Interviewer: The target is an Ssb-like OB fold domain-containing single-stranded DNA binding protein from the TACK group: MKINELKSGMRRIECQGKIIDIGEVRDVMTKFGETSRVATATLEDESGTIKLSLWNETIDNVKVNDTVKIENGYVTSFREEVQLNSGRYGKLTVIE

The starting nanobody, numbered sequentially rather than by an antibody scheme, is: EVQLVESGGGLVQPGRSLTLSCAASGFTISNLLVTWYRQAPGKQRELVAFIWGGTTYYADSVKGRFTISRDNAKNSIYLQMNSLRPEDTALYYCAAAPDDGDDDYVEYAYWGQGTQVTVSS

Predicted starting complex, target first:
């Protein structure tokens, strides 16, 4: 799917794009009380951009200008902004 | 304006009960993941309980003593705390996330200021 087609509540998303920015890494508590790291990246394709959540080791394995593929992703709203996630059941792969 | 406001804290003797409330204004809480956390002085913040739809979860330290519930008509979440112990003394926070309840990776969008619970003889 192209980024401009992504809407909040969509699931089983397959999407590909370039990382154009990675924001500050933050320590957060997950819902089960574990400490995790999260950073918000910006994913770009020819149709637009979307925010992408990077968690834990994925933050360390992804760099600005990498091309990534998301499989079985989903889209949520966070503070009134749509966000793409790979989550527990999805996969994020660096392709170039 | 969007707010979560906790209330119901206080000073109680061991073995007594308290009910905390977490009231939302400016948004509807009924479809969100809502979590109670607590933080004691000098300790890290820890999970107490969460509710999402009909699903509830409790930390081992509070299982059987605490009950989380949702009242959609009052746009509120409650934490019933029974058989209170001195180690339950903490600042209690509620937090809400727009959500996929199955995912471990959830960042909370709304936080309350906290309500103090002190359990002392």
């Amino acid at each position: 799917m192209k980024i401009n087609e992504l809407k909040s509540g969509m699931r089983r998303i397959e999407c590909q794009g370039k990382i154009i920015d990675i924001g500050e890494v933050r320590d957060v508590m997950t819902k089960f009380g574990e400490t995790s790291r999260v950073a918000t990246a910006t994913l770009e394709d020819e149709s637009g951009t979307i925010k992408l959540s990077l968690w834990n080791e994925t933050i360390d394995n992804v760099k600005v200008n990498d091309t990534v593929k998301i499989e079985n992703g989903y889209v949520t709203s966070f503070r009134e902004e749509v966000q793409l996630n790979s989550g527990r059941y999805g996969k994020l792969t660096v392709i170039e | 304006e969007v707010q979560l406001v906790e209330s119901g804290g206080g000073l109680v003797q061991p073995g007594r009960s308290l009910t905390l409330s977490c009231a939302a204004s400016g948004f509807t809480i009924s479809n969100l993941l809502v979590t109670w956390y607590r933080q004691a002085p000098g300790k890290q913040r820890e999970l107490v309980a969460f509710i999402w739809g009909g699903t509830t979860y409790y930390a081992d330290s509070v299982k059987g003593r605490f009950t989380i519930s949702r009242d959609n008509a009052k746009n509120s979440i409650y934490l019933q705390m029974n058989s209170l112990r001195p180690e339950d003394t903490a600042l209690y926070y509620c937090a809400a996330a727009p959500d996929d309840g199955d995912d471990d990776y959830v960042e909370y969008a709304y936080w309350g200021q906290g309500t103090q619970v002190t359990v002392s003889s």

Designer: All structures and binding outcomes here are computed predictions, not measurements.

Interviewer: Does D99Y impair binding?

Designer: No, predicted binding improves greatly. Asp99, in the binder's CDR3 loop, has no steady partner, whereas tyrosine lies against the target's Lys31 and hydrogen-bonds to it. Binder Asp104 also gains a salt bridge to that lysine, so the ring may help organize the loop around it. This becomes the working design.

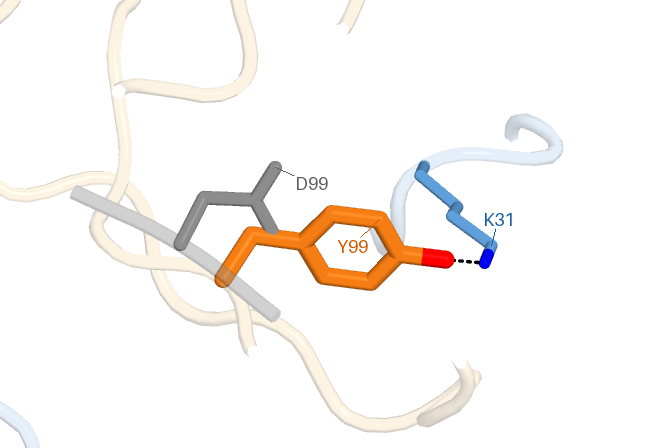
D99Y beside target Lys31, with the old side chain gray, the new one orange and the target blue. Dashes in these pictures mark polar contacts in a single prediction; the text goes by what most predictions agree on, which may be fewer bonds.

Interviewer: Is F50W/Y108N worth synthesizing for tighter binding?

Designer: Likely so: predicted binding improves, and both mutations carry forward. In CDR2, Phe50 touches target Lys31 and Phe32; tryptophan gives up Phe32 but has a ring NH, and hydrogen-bonds to Lys31's backbone. Asn108 loses the tyrosine's contact with Lys31. This round cannot apportion the credit.

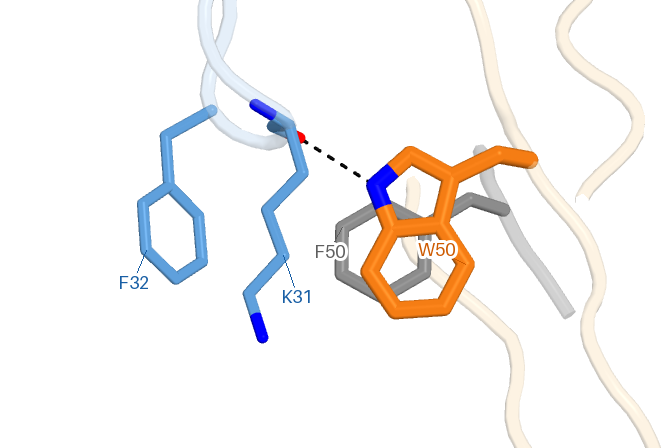
F50W with target Lys31 and Phe32.

Interviewer: What's the binding outcome of Y110E?

Designer: A predicted improvement, so it joins the working design. Tyr110 in CDR3 only grazes target Arg79, while glutamate rests against target Phe78. A negative charge may suit the nearby arginine, though no salt bridge appears.

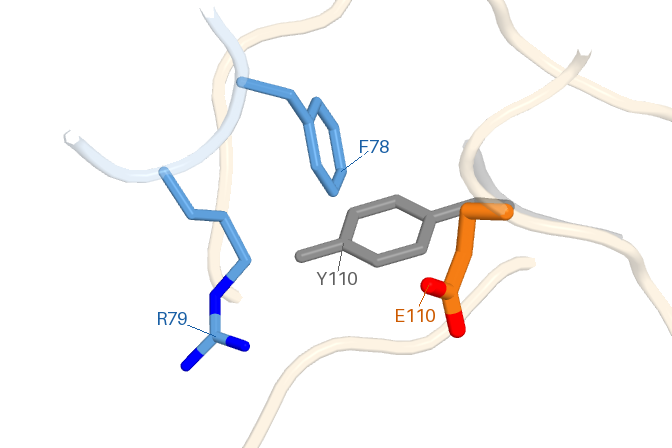
Y110E with target Phe78 and Arg79.

Interviewer: How would you describe the impact of D100N?

Designer: Negligible in the prediction, so Asp100 stays. Both residues contact target Tyr74 and make a backbone hydrogen bond to target Arg11, suggesting that the charge at this CDR3 position is dispensable.

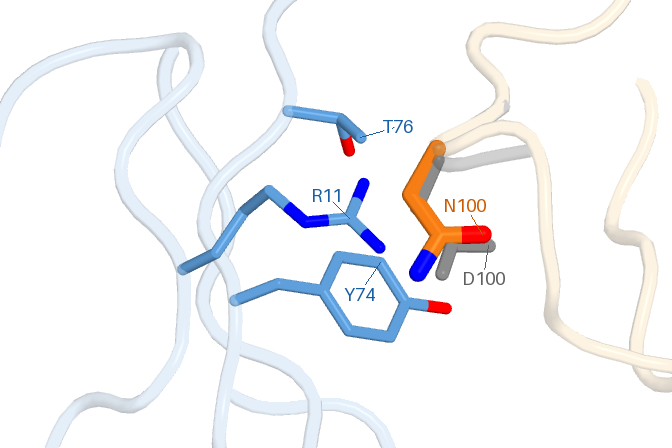
D100N with target Arg11, Tyr74 and Thr76.

Interviewer: How does E107P alter the interaction?

Designer: It is predicted to be greatly diminished. Glu107 in CDR3 forms a salt bridge with target Arg26 and touches target Val38 and Trp55. Proline keeps only Trp55. Losing the charge pair probably hurts, and proline may also constrain the loop.

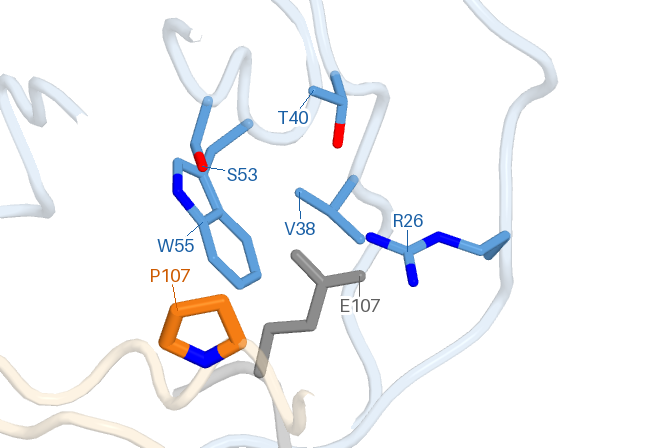
E107P with target Arg26, Val38 and Trp55.

Interviewer: Does Y105V/V106I impair binding?

Designer: Yes, modelled binding falls sharply. Tyr105 in CDR3 spans target Thr30, Trp55, Gly87 and Arg88 and hydrogen-bonds to Asn56; valine reaches only Trp55. Ile106 preserves the contact with target Lys31. The missing ring is the likelier cause, but the mutations come together.

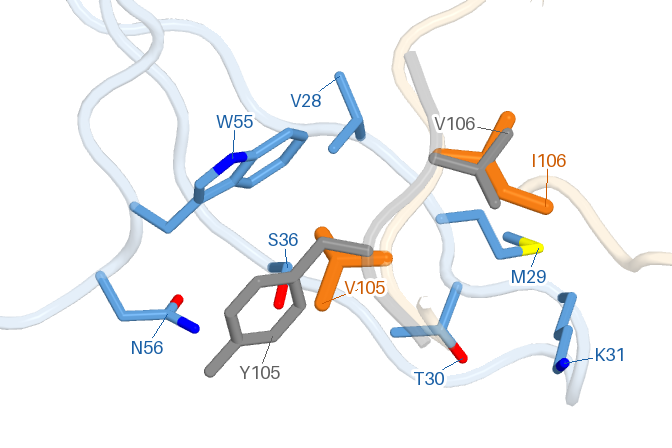
Y105V/V106I with target Thr30, Lys31, Trp55 and Asn56.

Interviewer: Is V106T worth making?

Designer: No, it is expected to bind worse. Threonine keeps valine's contact with target Lys31 and adds a hydrogen bond to its backbone, but binder Asp104 loses its own backbone bond to that lysine. The new hydroxyl may disturb more than it contributes.

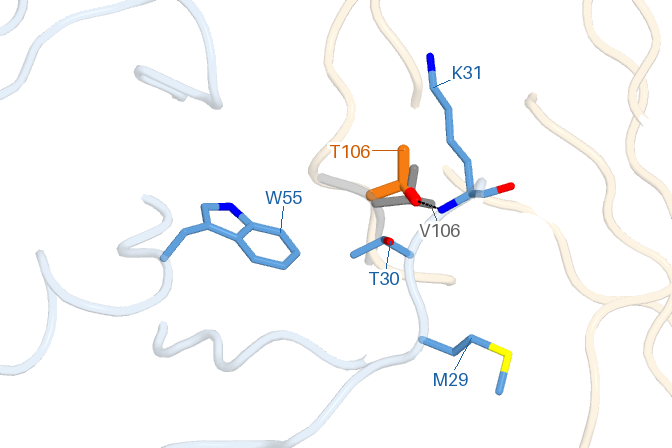
V106T with target Met29, Thr30, Lys31 and Trp55.

Interviewer: What comes of W50V?

Designer: A large predicted reduction. The complex cannot be modelled reliably, so there are no new contacts to read. Valine is presumably too short to replace tryptophan against target Lys31, and its side chain cannot hydrogen-bond.

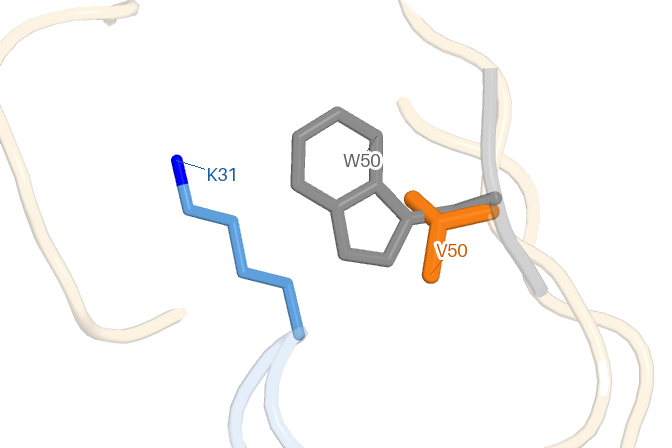
W50V with target Lys31.

Interviewer: And the impact of W50F?

Designer: Strongly negative, the prediction says. Phenylalanine touches target Lys31 and Phe32 but cannot bond to the lysine's backbone, and binder Asp104 loses its backbone bond there too. This isolates one half of F50W/Y108N: in the working design, an aromatic ring alone seems insufficient, and Trp50 stays.

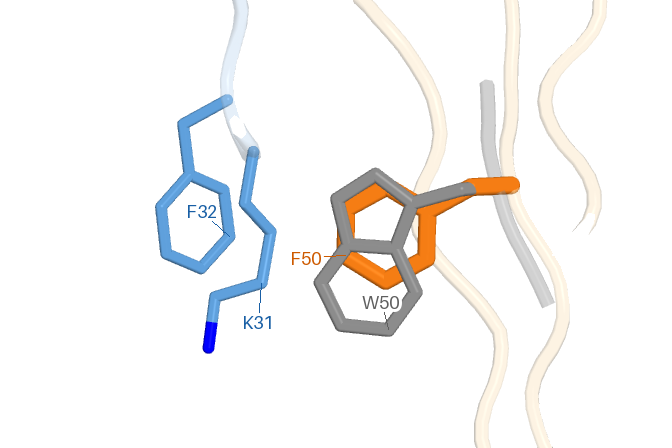
W50F with target Lys31 and Phe32.

Interviewer: State how A109W alters the interaction.

Designer: The computed interaction is much diminished. Ala109 in CDR3 sits against target Phe78. Tryptophan loses that contact and instead hydrogen-bonds to the backbone of target Met29, while contacts shift elsewhere. Its bulk probably forces the binder to sit differently.

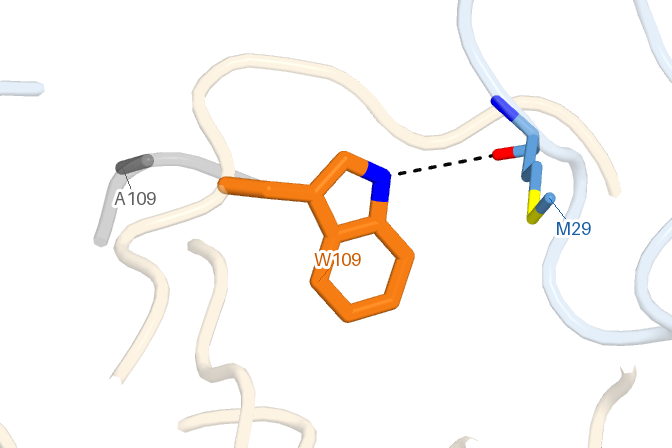
A109W with target Met29, the old binder laid onto the new pose.

Interviewer: Does E107D weaken binding?

Designer: No, predicted binding is left intact, and Glu107 stays. Aspartate is shorter but retains the salt bridge to target Arg26 and the contacts with Val38 and Trp55. Set beside proline, this suggests that an acid matters here more than its exact length.

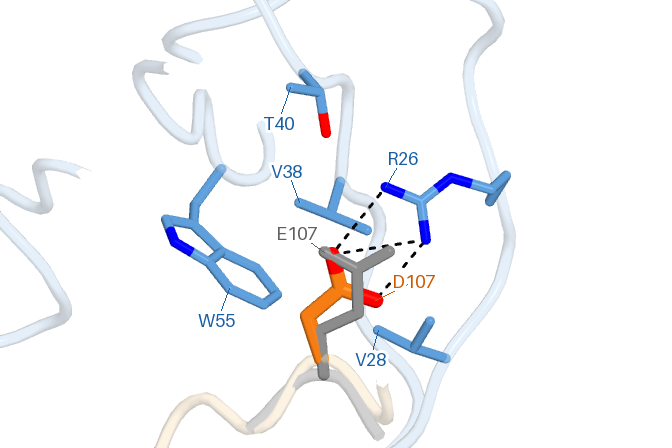
E107D with target Arg26, Val38 and Trp55.

Interviewer: Would Y105I be worth synthesizing?

Designer: No, it is predicted to bind far worse. Isoleucine touches target Ser36 and Trp55, but loses tyrosine's bond to Asn56 and its reach to Thr30, Gly87 and Arg88. Binder Asp104 also lets go of target Tyr89. Hydrophobicity alone apparently cannot replace the long, hydroxyl-tipped ring.

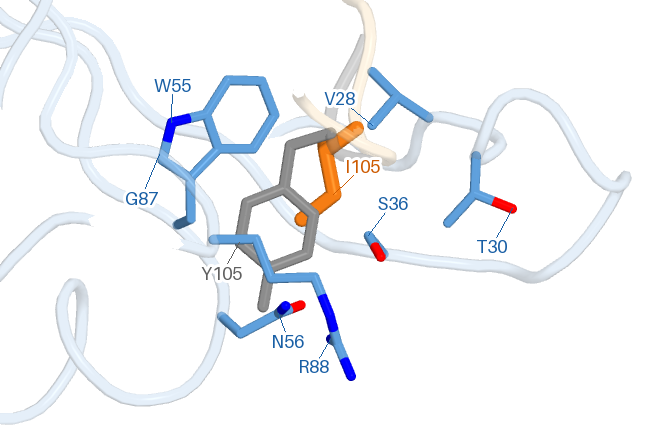
Y105I with target Thr30, Ser36, Trp55, Asn56, Gly87 and Arg88.

Interviewer: What's the outcome of D100F/A109Y?

Designer: A large reduction in modelled binding. Phe100 spreads over target Gly9, Tyr74, Val75 and Thr76 but loses the backbone bond to Arg11. Tyr109 keeps target Phe78 and adds a hydrogen bond to Gln83, while binder Asp103 loses its bond to target Lys31. These mixed changes don't clearly explain the drop, and neither mutation is isolated.

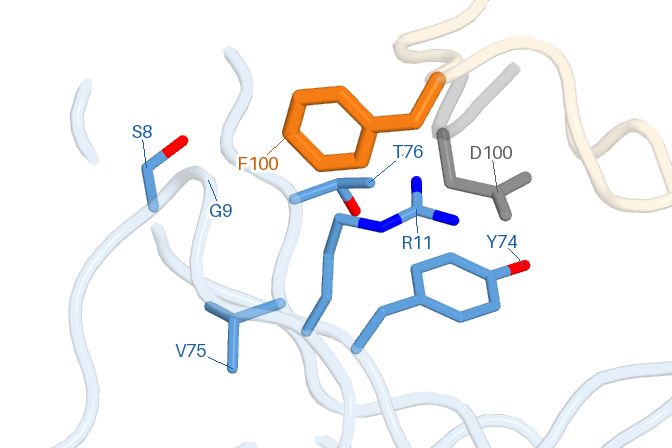
D100F with target Gly9, Arg11, Tyr74, Val75 and Thr76.

Interviewer: How would you describe the effect of D104G/Y105T?

Designer: Severely negative in the prediction, with no dependable placement of the binder. Asp104 normally forms salt bridges with target Lys31 and Arg88 and contacts Phe32 and Tyr89. Removing its side chain along with the neighbouring Tyr105 ring probably strips out the core of CDR3's interface.

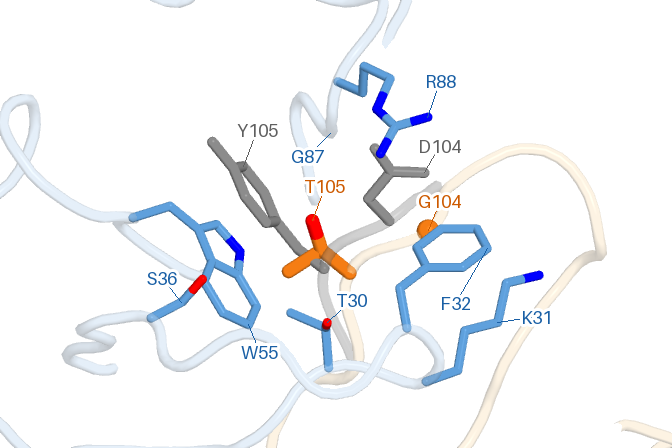
D104G/Y105T with target Lys31, Phe32, Trp55 and Arg88.

Interviewer: How does Y57K change the interaction?

Designer: It is predicted to be diminished. Tyr57 in CDR2 leans on target Phe32, which lysine hardly reaches. A flexible, charged chain seems a poor substitute for a ring against that aromatic surface.

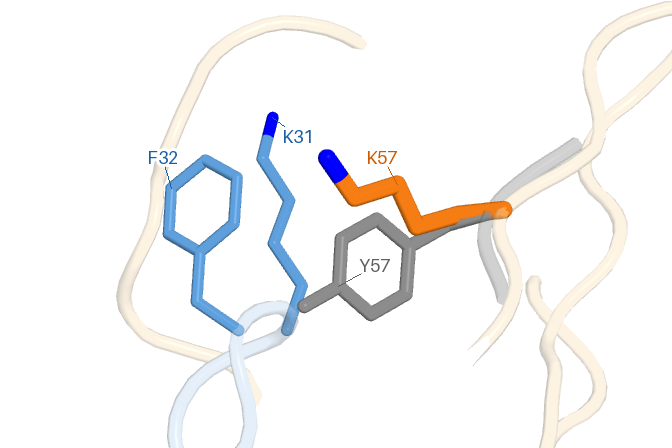
Y57K with target Lys31 and Phe32.

Interviewer: Does W50F/E110Y impair binding?

Designer: Yes, computed binding is badly impaired. Phe50 again lacks the bond to target Lys31's backbone, and binder Asp104 loses hydrogen bonds to target Lys31 and Tyr89. Tyr110 keeps target Phe78 and adds Arg79 without rescuing the design. W50F alone is already very costly, so the share from E110Y is unclear.

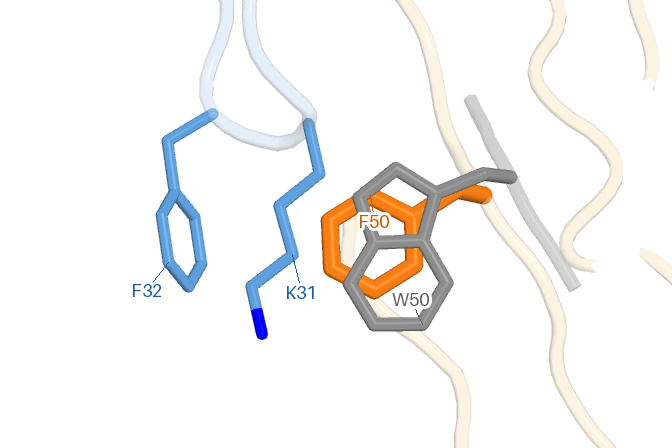
W50F with target Lys31 and Phe32.

Interviewer: Is D102Q/Y105S worth making for tighter binding?

Designer: No, it is expected to bind worse. In CDR3, Gln102 trades a salt bridge with target Arg11 for a backbone hydrogen bond to Arg88 and contact with Tyr89. Ser105 keeps target Trp55 and bonds to Ser36, but loses tyrosine's other partners. The drop is milder than with the other Tyr105 replacements; either mutation's new contacts might cushion it.

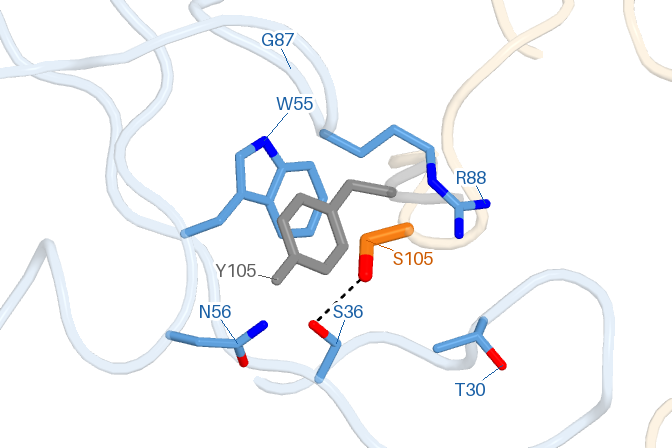
Y105S with target Thr30, Ser36, Trp55 and Asn56.

Interviewer: Which design comes out best overall?

Designer: The working design carrying F50W/D99Y/Y108N/Y110E. It has a confidently modelled interface and is predicted to bind far better than the start. Its sequence is: EVQLVESGGGLVQPGRSLTLSCAASGFTISNLLVTWYRQAPGKQRELVAWIWGGTTYYADSVKGRFTISRDNAKNSIYLQMNSLRPEDTALYYCAAAPYDGDDDYVENAEWGQGTQVTVSS

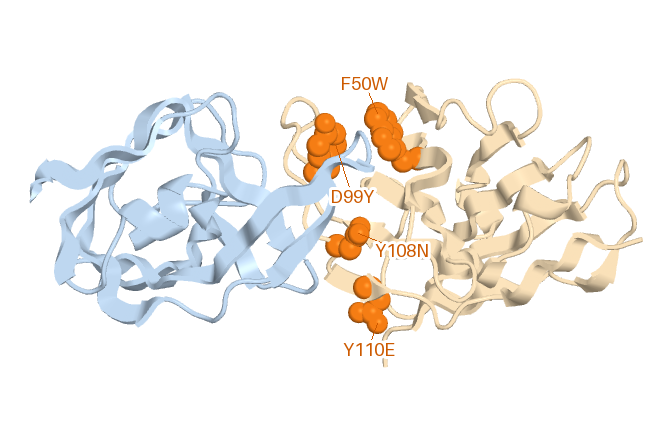
The whole final complex, with the target pale blue, the binder pale orange and the side chains that differ from the start as orange spheres.

Interviewer: What does this target want from a binder?

Designer: The predictions favor surrounding the target's Lys31 and Phe32 loop. On the binder, that means tryptophan at 50 to bond to the lysine's backbone, tyrosine at 99 as another hydrogen-bond partner, valine rather than threonine at 106, and a ring at 57 against Phe32. Binder Asp104 bridges target Lys31 and Arg88, although it is never changed alone.

Around target Trp55, they favor tyrosine at binder position 105 and either acid at 107, paired with target Arg26. Beside target Phe78, they favor a small alanine at 109 and glutamate at 110. Position 100 accepts aspartate or asparagine.

They argue against shrinking the side chains at 50 or 105, lysine at 57, proline at 107 and bulk at 109. Added contacts are no guarantee of better predicted binding, especially when the existing hydrogen bonds to target Lys31 are lost in exchange.